Side-chain swaps in a nanobody against a bacterial ABM domain-containing protein

A tryptophan, set in a helix among polar and charged neighbours, offered the broadest ring in the site studied on this bacterial ABM domain-containing protein. All structures and binding outcomes described here came from computation, not experiment.

Target sequence: MWRSDDGPILFRNTMRITDGHLEEFRDAVRRAVEFVEAHGPQLMVDVFVDEERMVAHSYQLYRDSDAIREHWQLSDPYIRGVMEHCAVESFEVHGDPDDDIRAGLRPMAEGGVPLTITGRTVGFARFV

Starting nanobody: EVQLVESGGGLVQAGGSLRLSCVASGITLSHAIKAWYRQPPGNERDWVATIMFGQIFYADSVKGRFTVSRDNAKNTLYLQMNSLEPEDTATYYCWDFLKDIWGQGTLVTVSS

Backbone model:
């Protein structure tokens, strides 16, 4: 059980899928998730697509801020591959990323993408 | 050793154009977040633009006039600056987020 800010960090990325790109988006996401399952630092990655609204939600759980930096370094071509078929509609961070991660995300908010960072009150995770 | 080297600065008249280059060594520009900052004489560094996984964000003061691009084969980040004004006079720096490194800067002077 985690109390306050000493637990993992959860990213929720809401993406508007480019009109006509649903299959390309799904293929890019599958390739990215396969790559990070094999090589990435995430504790969890789960992606959900609402085809009627053309919106996707990605949930990614990181042990800490170093894991986020590792993903951004290691997975760059796969992240870019997904982003060719969508735009970030909103971005939510749950937990306490360090100041460097906060600074790295700030341009998105300054560019007009809603960004929220919310601290943990309490939590736990149980995986099988 | 990881290094960033800016070039392309110089003296230009208002309304003119310049293209700045940032060449990276010891690091691939295909990884992570890169940014352009500028420091006007006697002032603090101001954010100019960021490229973030193929998405590009601009400060309001440069939107529509400045364009960021990247050439991964040349490991180079570019800043195309059009419709330059005297207020754009500054030393321009590129910055790599993941390594937290800065270039040494290239001076742009825009005369009236």
């Amino acid at each position: 059980m985690w109390r306050s800010d000493d637990g993992p960090i959860l990213f929720r990325n809401t993406m508007r899928i480019t009109d006509g790109h649903l299959e390309e988006f799904r293929d890019a996401v599958r390739r990215a998730v396969e790559f990070v399952e094999a090589h990435g630092p995430q504790l969890m990655v789960d992606v959900f697509v609402d085809e009627e609204r053309m919106v996707a939600h990605s949930y990614q759980l990181y042990r800490d801020s170093d894991a986020i930096r590792e993903h951004w370094q290691l997975s760059d071509p796969y992240i870019r591959g997904v982003m060719e078929h969508c735009a970030v509609e909103s971005f939510e961070v749950h937990g306490d990323p360090d100041d460097d991660i906060r600074a790295g995300l700030r341009p998105m908010a300054e560019g007009g993408v809603p960004l929220t960072i919310t601290g943990r009150t309490v939590g736990f995770a149980r995986f099988v | 050793e990881v290094q960033l080297v800016e070039s392309g600065g110089g003296l230009v008249q208002a309304g003119g154009s310049l293209r700045l280059s940032c060449v990276a060594s010891g690091i691939t520009l295909s990884h992570a977040i890169k940014a352009w900052y500028r420091q006007p004489p006697g002032n603090e560094r101001d954010w100019v633009a960021t490229i973030m996984f193929g998405q590009i964000f601009y400060a309001d003061s440069v939107k529509g006039r400045f364009t960021v691009s990247r050439d991964n084969a040349k490991n180079t980040l570019y800043l195309q600056m059009n419709s330059l004004e005297p207020e754009d006079t500054a030393t321009y720096y590129c910055w790599d987020f993941l390594k937290d490194i800065w270039g040494q800067g290239t001076l742009v002077t825009v005369s009236s």

Numbering ran sequentially along each chain, without an antibody scheme. In the starting model, the nanobody's Ile33 (CDR1), Phe53 (CDR2) and Phe97 (CDR3) converged on that tryptophan, target Trp72. Its Trp47, Thr50, Met52 and Phe57 covered a second patch, between target Leu105 and Val113. Each mutant was made from and compared with the best design so far, called the working design.

The predicted change in binding for Ile33Val, Phe57Asp and Leu98Tyr was a large decrease. No reliable complex emerged, so the cause could only be inferred. Valine shortened a side chain that had reached target Trp72 and Gly104, while aspartate put a charge where a ring had covered target Met108, Gly111 and Val113.

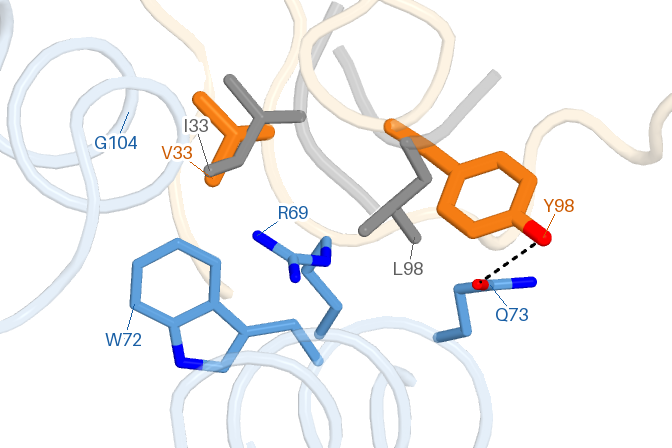
Leu98Tyr and Ile33Val beside target Arg69, Trp72, Gln73 and Gly104, with old side chains gray, new ones orange and target residues blue. The close-ups each come from a single predicted structure, whose polar contacts are dashed; the text follows the consensus of the predictions, so the two can differ.

When it came to Thr50Ala, Phe53Gln and Phe97Tyr, predicted binding got worse. The mutant's placement was uncertain. Phe53 had rested on target Trp72, Asp76 and Ile79, and a flexible amide may have replaced that ring poorly, although the swaps could not be judged separately.

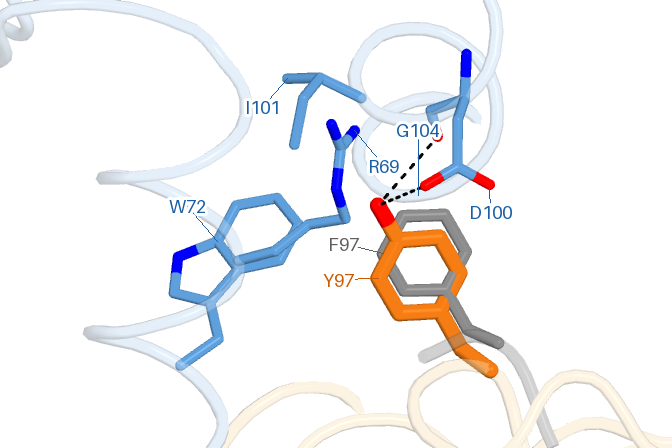
Phe97Tyr among target Trp72, Asp100, Ile101 and Gly104.

The modelled affinity of the Ser30Arg, Gly54Val, Gln55Pro and Leu98Ile mutant seemed lower than that of the working design. In CDR2, Val54 and Pro55 settled against target Met83, and in CDR3, Ile98 traded target Arg69 for Trp72. The added packing did not explain the decline. Possible costs were the separation of nanobody Ile33 from target Gly104, a constrained CDR2 backbone and a new positive charge near target Arg80.

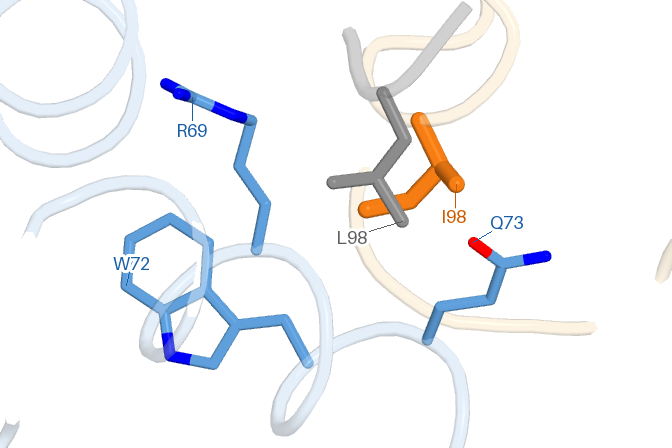
Leu98Ile with target Arg69, Trp72 and Gln73.

For Ala32Pro, Ile33Leu, Phe57Ser and Phe97Trp, the computed change in binding was a steep decrease. There was no trustworthy structure to inspect. Two side chains bordering target Trp72 had changed shape at once, and serine was probably too small to cover target Met108 and Val113 as Phe57 had.

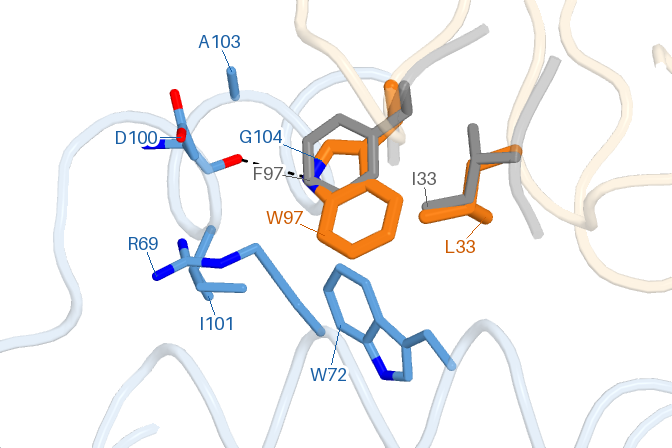
Phe97Trp and Ile33Leu near target Trp72, Asp100, Ile101 and Gly104.

With Ile33Met, Phe53His and Phe57Leu, predicted binding got much worse. The new contacts could not be established. Both CDR2 phenylalanines had given way to smaller residues, one of them polar, which plausibly loosened the fit at target Trp72 and Met108 together.

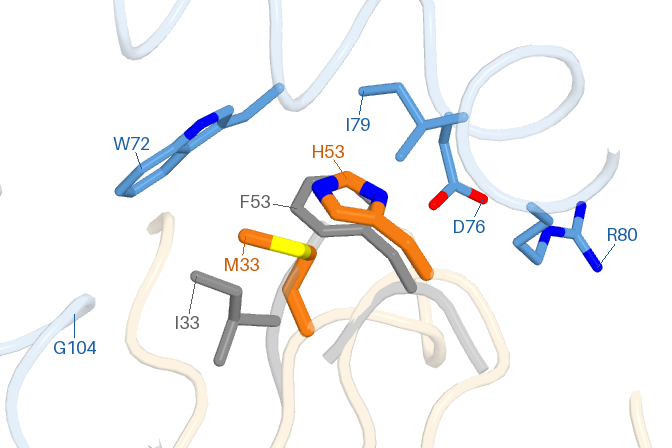
Phe53His and Ile33Met with target Trp72, Asp76, Ile79 and Gly104.

The Thr50Ser, Phe57Met, Phe97Leu and Lys99Arg mutant appeared to have lower computed affinity than the working design. It found no dependable orientation. Lys99 had only grazed target Gln73, so the likelier losses were the two aromatic rings, including that of Phe97 among target Trp72, Asp100, Ile101 and Gly104.

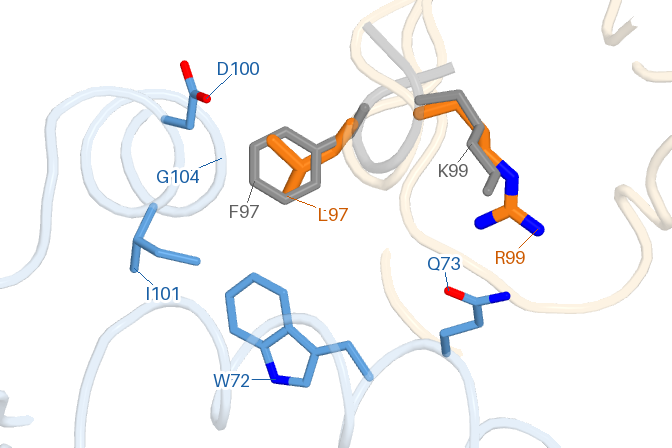
Phe97Leu and Lys99Arg beside target Trp72, Gln73, Asp100 and Ile101.

The predicted effect of Ser30Gly, His31Lys, Phe53Asn and Lys99Ser was a decrease in binding. Asn53 still touched target Ile79 and formed hydrogen bonds to Asp76 and the Trp72 backbone, while nanobody position 31 lost its hydrogen bonds to target Gln73 and Asp76. The new polar contacts apparently did not repay those losses and the removal of a hydrophobic ring.

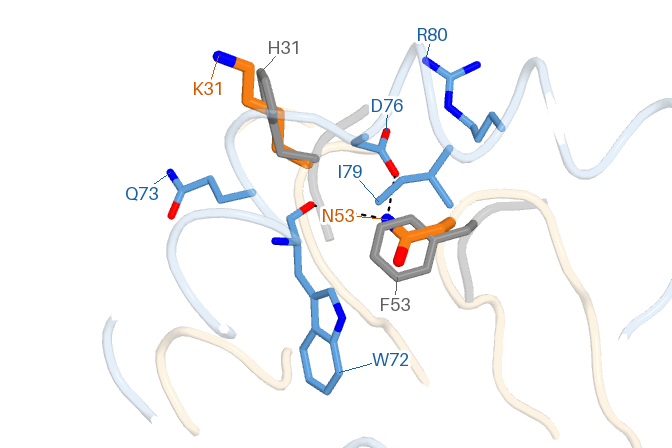
Phe53Asn and His31Lys with target Trp72, Gln73, Asp76 and Ile79.

As for Ser30Asp, His31Lys, Phe97Tyr and Leu98Met, predicted binding got far better, and all four swaps entered the working design. Tyr97 kept a ring against target Trp72 and Gly104 while adding hydrogen bonds to the side chain and backbone of Asp100. Met98 lay against target Trp72 and Gln73, Lys31 leaned on target Asp76, and Asp30 made no lasting contact. Tyrosine seemed well suited to a hydrophobic spot with a polar rim, but its contribution was not isolated, and it had not rescued the earlier mutant containing Phe53Gln.

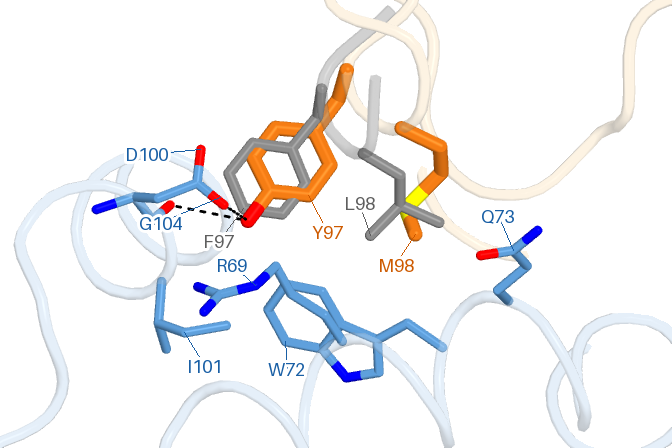
Phe97Tyr and Leu98Met among target Trp72, Gln73, Asp100 and Gly104.

Compared with this new working design, the Ile33Met, Phe57Leu and Tyr97Phe mutant had much lower modelled affinity. Its position on the target was unresolved. Removing the hydroxyl ruled out the side-chain hydrogen bonds to target Asp100, and the other swaps may have disturbed packing at target Trp72 and Met108.

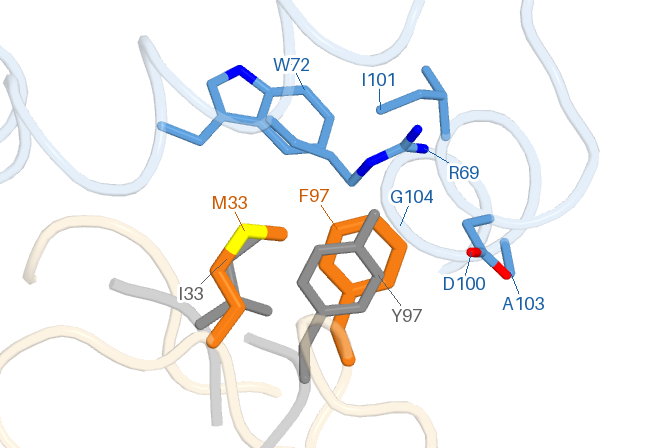
Tyr97Phe and Ile33Met near target Trp72, Asp100 and Gly104.

The computed change in binding for Ala32Pro, Gly54Asn and Ile56Leu was a decrease. Pro32 touched target Asp76 but, lacking an amide hydrogen, gave up alanine's backbone hydrogen bond to it. Asn54 gained a hydrogen bond to the target Arg80 backbone, Leu56 stayed clear of the interface, and Met98 left target Trp72. These mixed changes identified no single cause, though CDR2 may have needed the backbone freedom of Gly54.

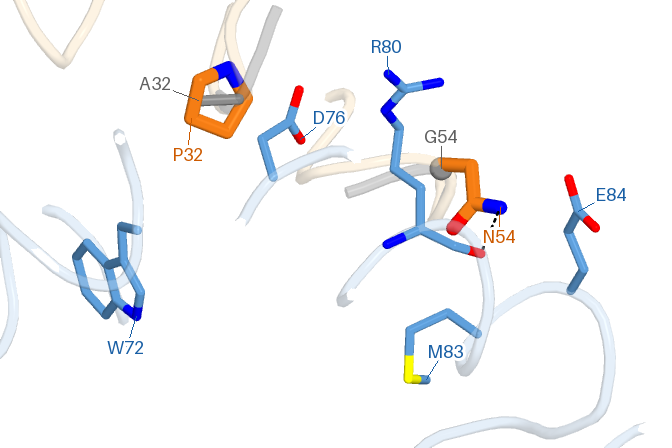
Ala32Pro and Gly54Asn with target Asp76, Arg80 and Met83.

When it came to Phe53Tyr, Phe57Leu and Tyr97Ala, predicted binding got much worse. No convincing complex was obtained. Alanine could supply neither the ring against target Trp72 nor the hydroxyl for Asp100, a loss that could have masked any effect of tyrosine at nanobody position 53.

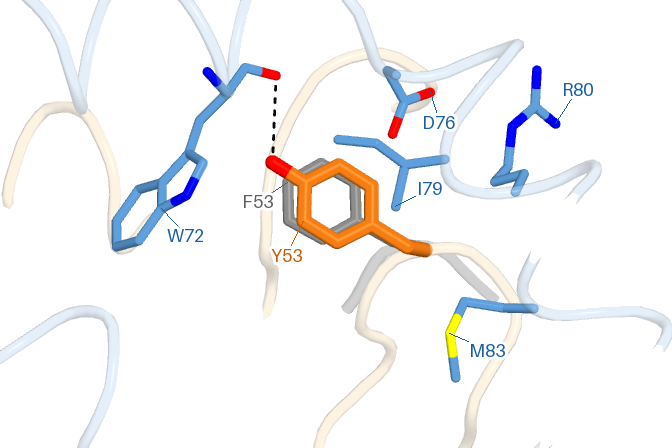
Phe53Tyr beside target Trp72, Asp76, Ile79 and Arg80.

The expected affinity of the Asp30Asn, Ala32Arg and Phe53Met mutant was far below that of the working design. Its geometry was uncertain. Ala32 had sat close enough to bond with target Asp76 through its backbone, so arginine may have crowded that spot, while methionine lacked the flat face that Phe53 had offered target Trp72 and Ile79.

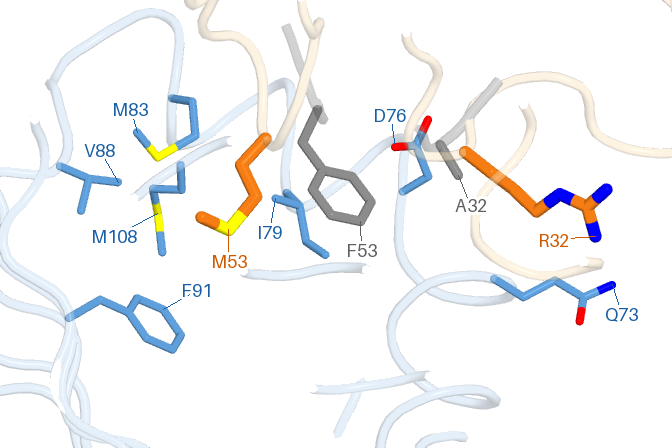
Phe53Met and Ala32Arg with target Gln73, Asp76, Ile79 and Met83.

For Thr50Phe, Gln55Tyr and Phe57Val, all in CDR2, the predicted change in binding was a large decrease. The mutant could not be placed reliably. Bulky rings may have fitted poorly where Thr50 had met target Pro107 and Gln55 had hydrogen-bonded to the target Met83 backbone, and valine offered less reach toward target Met108.

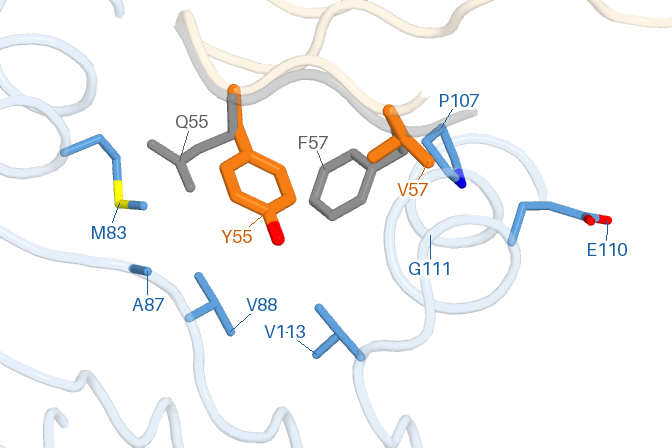
Phe57Val and Gln55Tyr near target Met83, Pro107, Gly111 and Val113.

With Lys34Val, Thr50Asn and Phe57Tyr, predicted binding got better, and all three swaps were carried forward. Tyr57 preserved the aromatic cover over target Pro107, Met108 and Gly111 and also reached Val113. Asn50 formed hydrogen bonds to target Glu110 and the Pro107 backbone, whereas Val34, like the lysine before it, had no persistent contact. Elsewhere, nanobody Asp30 gained a salt bridge to target Arg80, Ala32 lost its bond to target Asp76, and Tyr97 moved from target Trp72 toward Glu110. So broad a rearrangement left the credit undivided among the swaps.

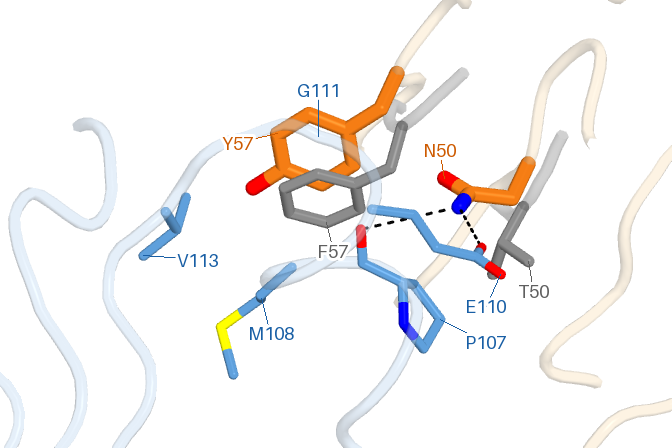
Phe57Tyr and Thr50Asn with target Pro107, Met108, Glu110, Gly111 and Val113.

The Lys31Arg, Phe53Arg and Gly54Lys mutant seemed to have far lower modelled affinity than the updated working design. No credible arrangement was found. Arginine brought charge to a position that had lain against target Trp72 and Ile79, and Lys54 may have been repelled by target Arg80.

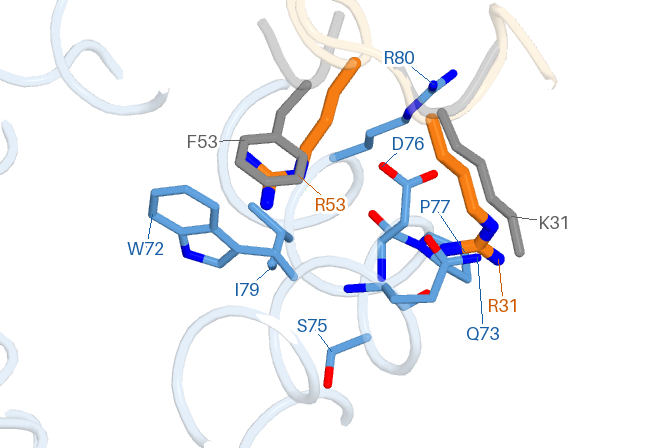
Phe53Arg and Lys31Arg, laid onto the earlier design's pose, beside target Trp72, Asp76, Ile79 and Arg80.

The computed effect of Asp30Ser, Asn50Thr, Tyr97Phe and Met98Phe was a decrease in binding. The nanobody shifted, bringing Phe97 and Phe98 against target Trp72 while its Ile33 lost contact there. The salt bridge to target Arg80 disappeared, as did the hydrogen bonds from positions 50 and 97 to target Glu110. The extra aromatic packing apparently did not compensate.

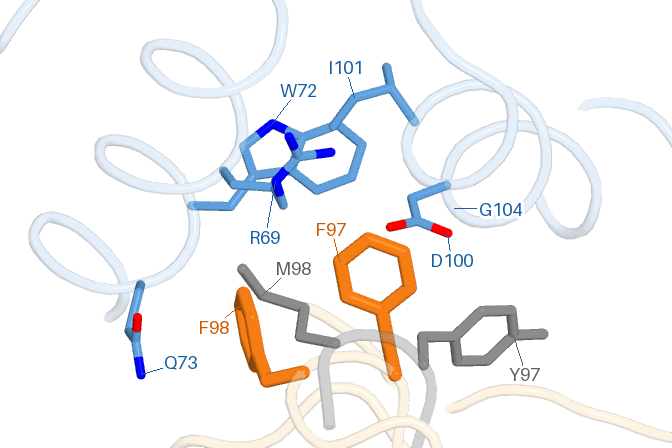
Tyr97Phe and Met98Phe, with the old binder laid onto the new pose, near target Trp72, Gln73, Asp100 and Gly104.

As for Thr28Ser, Ala32Pro and Asn50Thr, predicted binding got better, and the swaps were kept. Pro32 rested on target Asp76, where alanine no longer had a hydrogen bond to lose, which may partly explain why proline fared better here than before. Thr50 retained target Pro107 without asparagine's hydrogen bonds, suggesting that those were dispensable, and Ser28 stayed off the interface. Nanobody Lys31 gained a backbone hydrogen bond to target Arg80. In the framework, Trp47 regained target Pro107 and Lys63 bonded to the target Gly111 backbone.

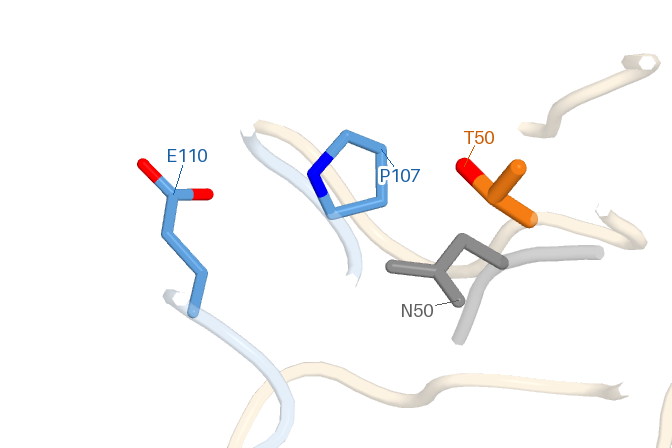
Asn50Thr with target Pro107 and Glu110.

This mutant was the best design overall, with a confidently modelled interface and far better predicted binding than the start. It carried Thr28Ser, Ser30Asp, His31Lys, Ala32Pro, Lys34Val, Phe57Tyr, Phe97Tyr and Leu98Met.

Final nanobody: EVQLVESGGGLVQAGGSLRLSCVASGISLDKPIVAWYRQPPGNERDWVATIMFGQIYYADSVKGRFTVSRDNAKNTLYLQMNSLEPEDTATYYCWDYMKDIWGQGTLVTVSS

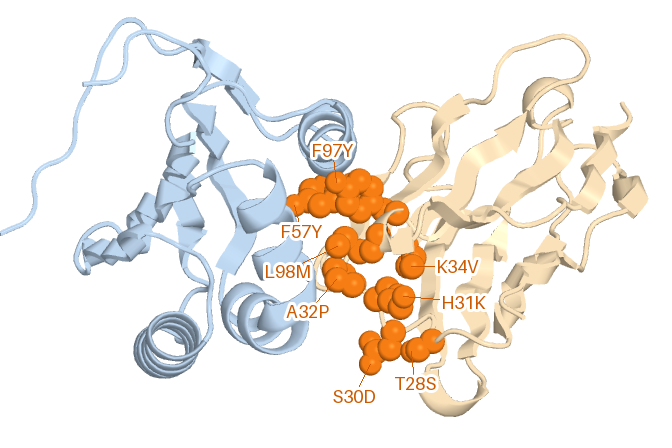
The whole final complex, with the target pale blue, the nanobody pale orange and side chains differing from the start as orange spheres.

Taken together, the predictions favored a binder that surrounded target Trp72 with isoleucine at position 33, phenylalanine at 53 and tyrosine at 97, whose hydroxyl could reach target Asp100, with a flexible methionine alongside at 98. Over target Pro107 and Met108, they favored an aromatic ring at 57, supported by Trp47 and a compact polar residue at 50. Polar contacts completed the rim, with binder Asp30 opposite target Arg80 and binder Gln55 at the target Met83 backbone.

The predictions disfavored mutants that replaced binder Ile33, Phe53 or Gly54, removed the ring at 57 or 97, put a bulky residue at 50, or placed positive charge at 30 or 54 near target Arg80. Because every mutant combined several swaps, these were trends rather than isolated effects. Broadly, the models favored adding polar groups while keeping the aromatic packing intact.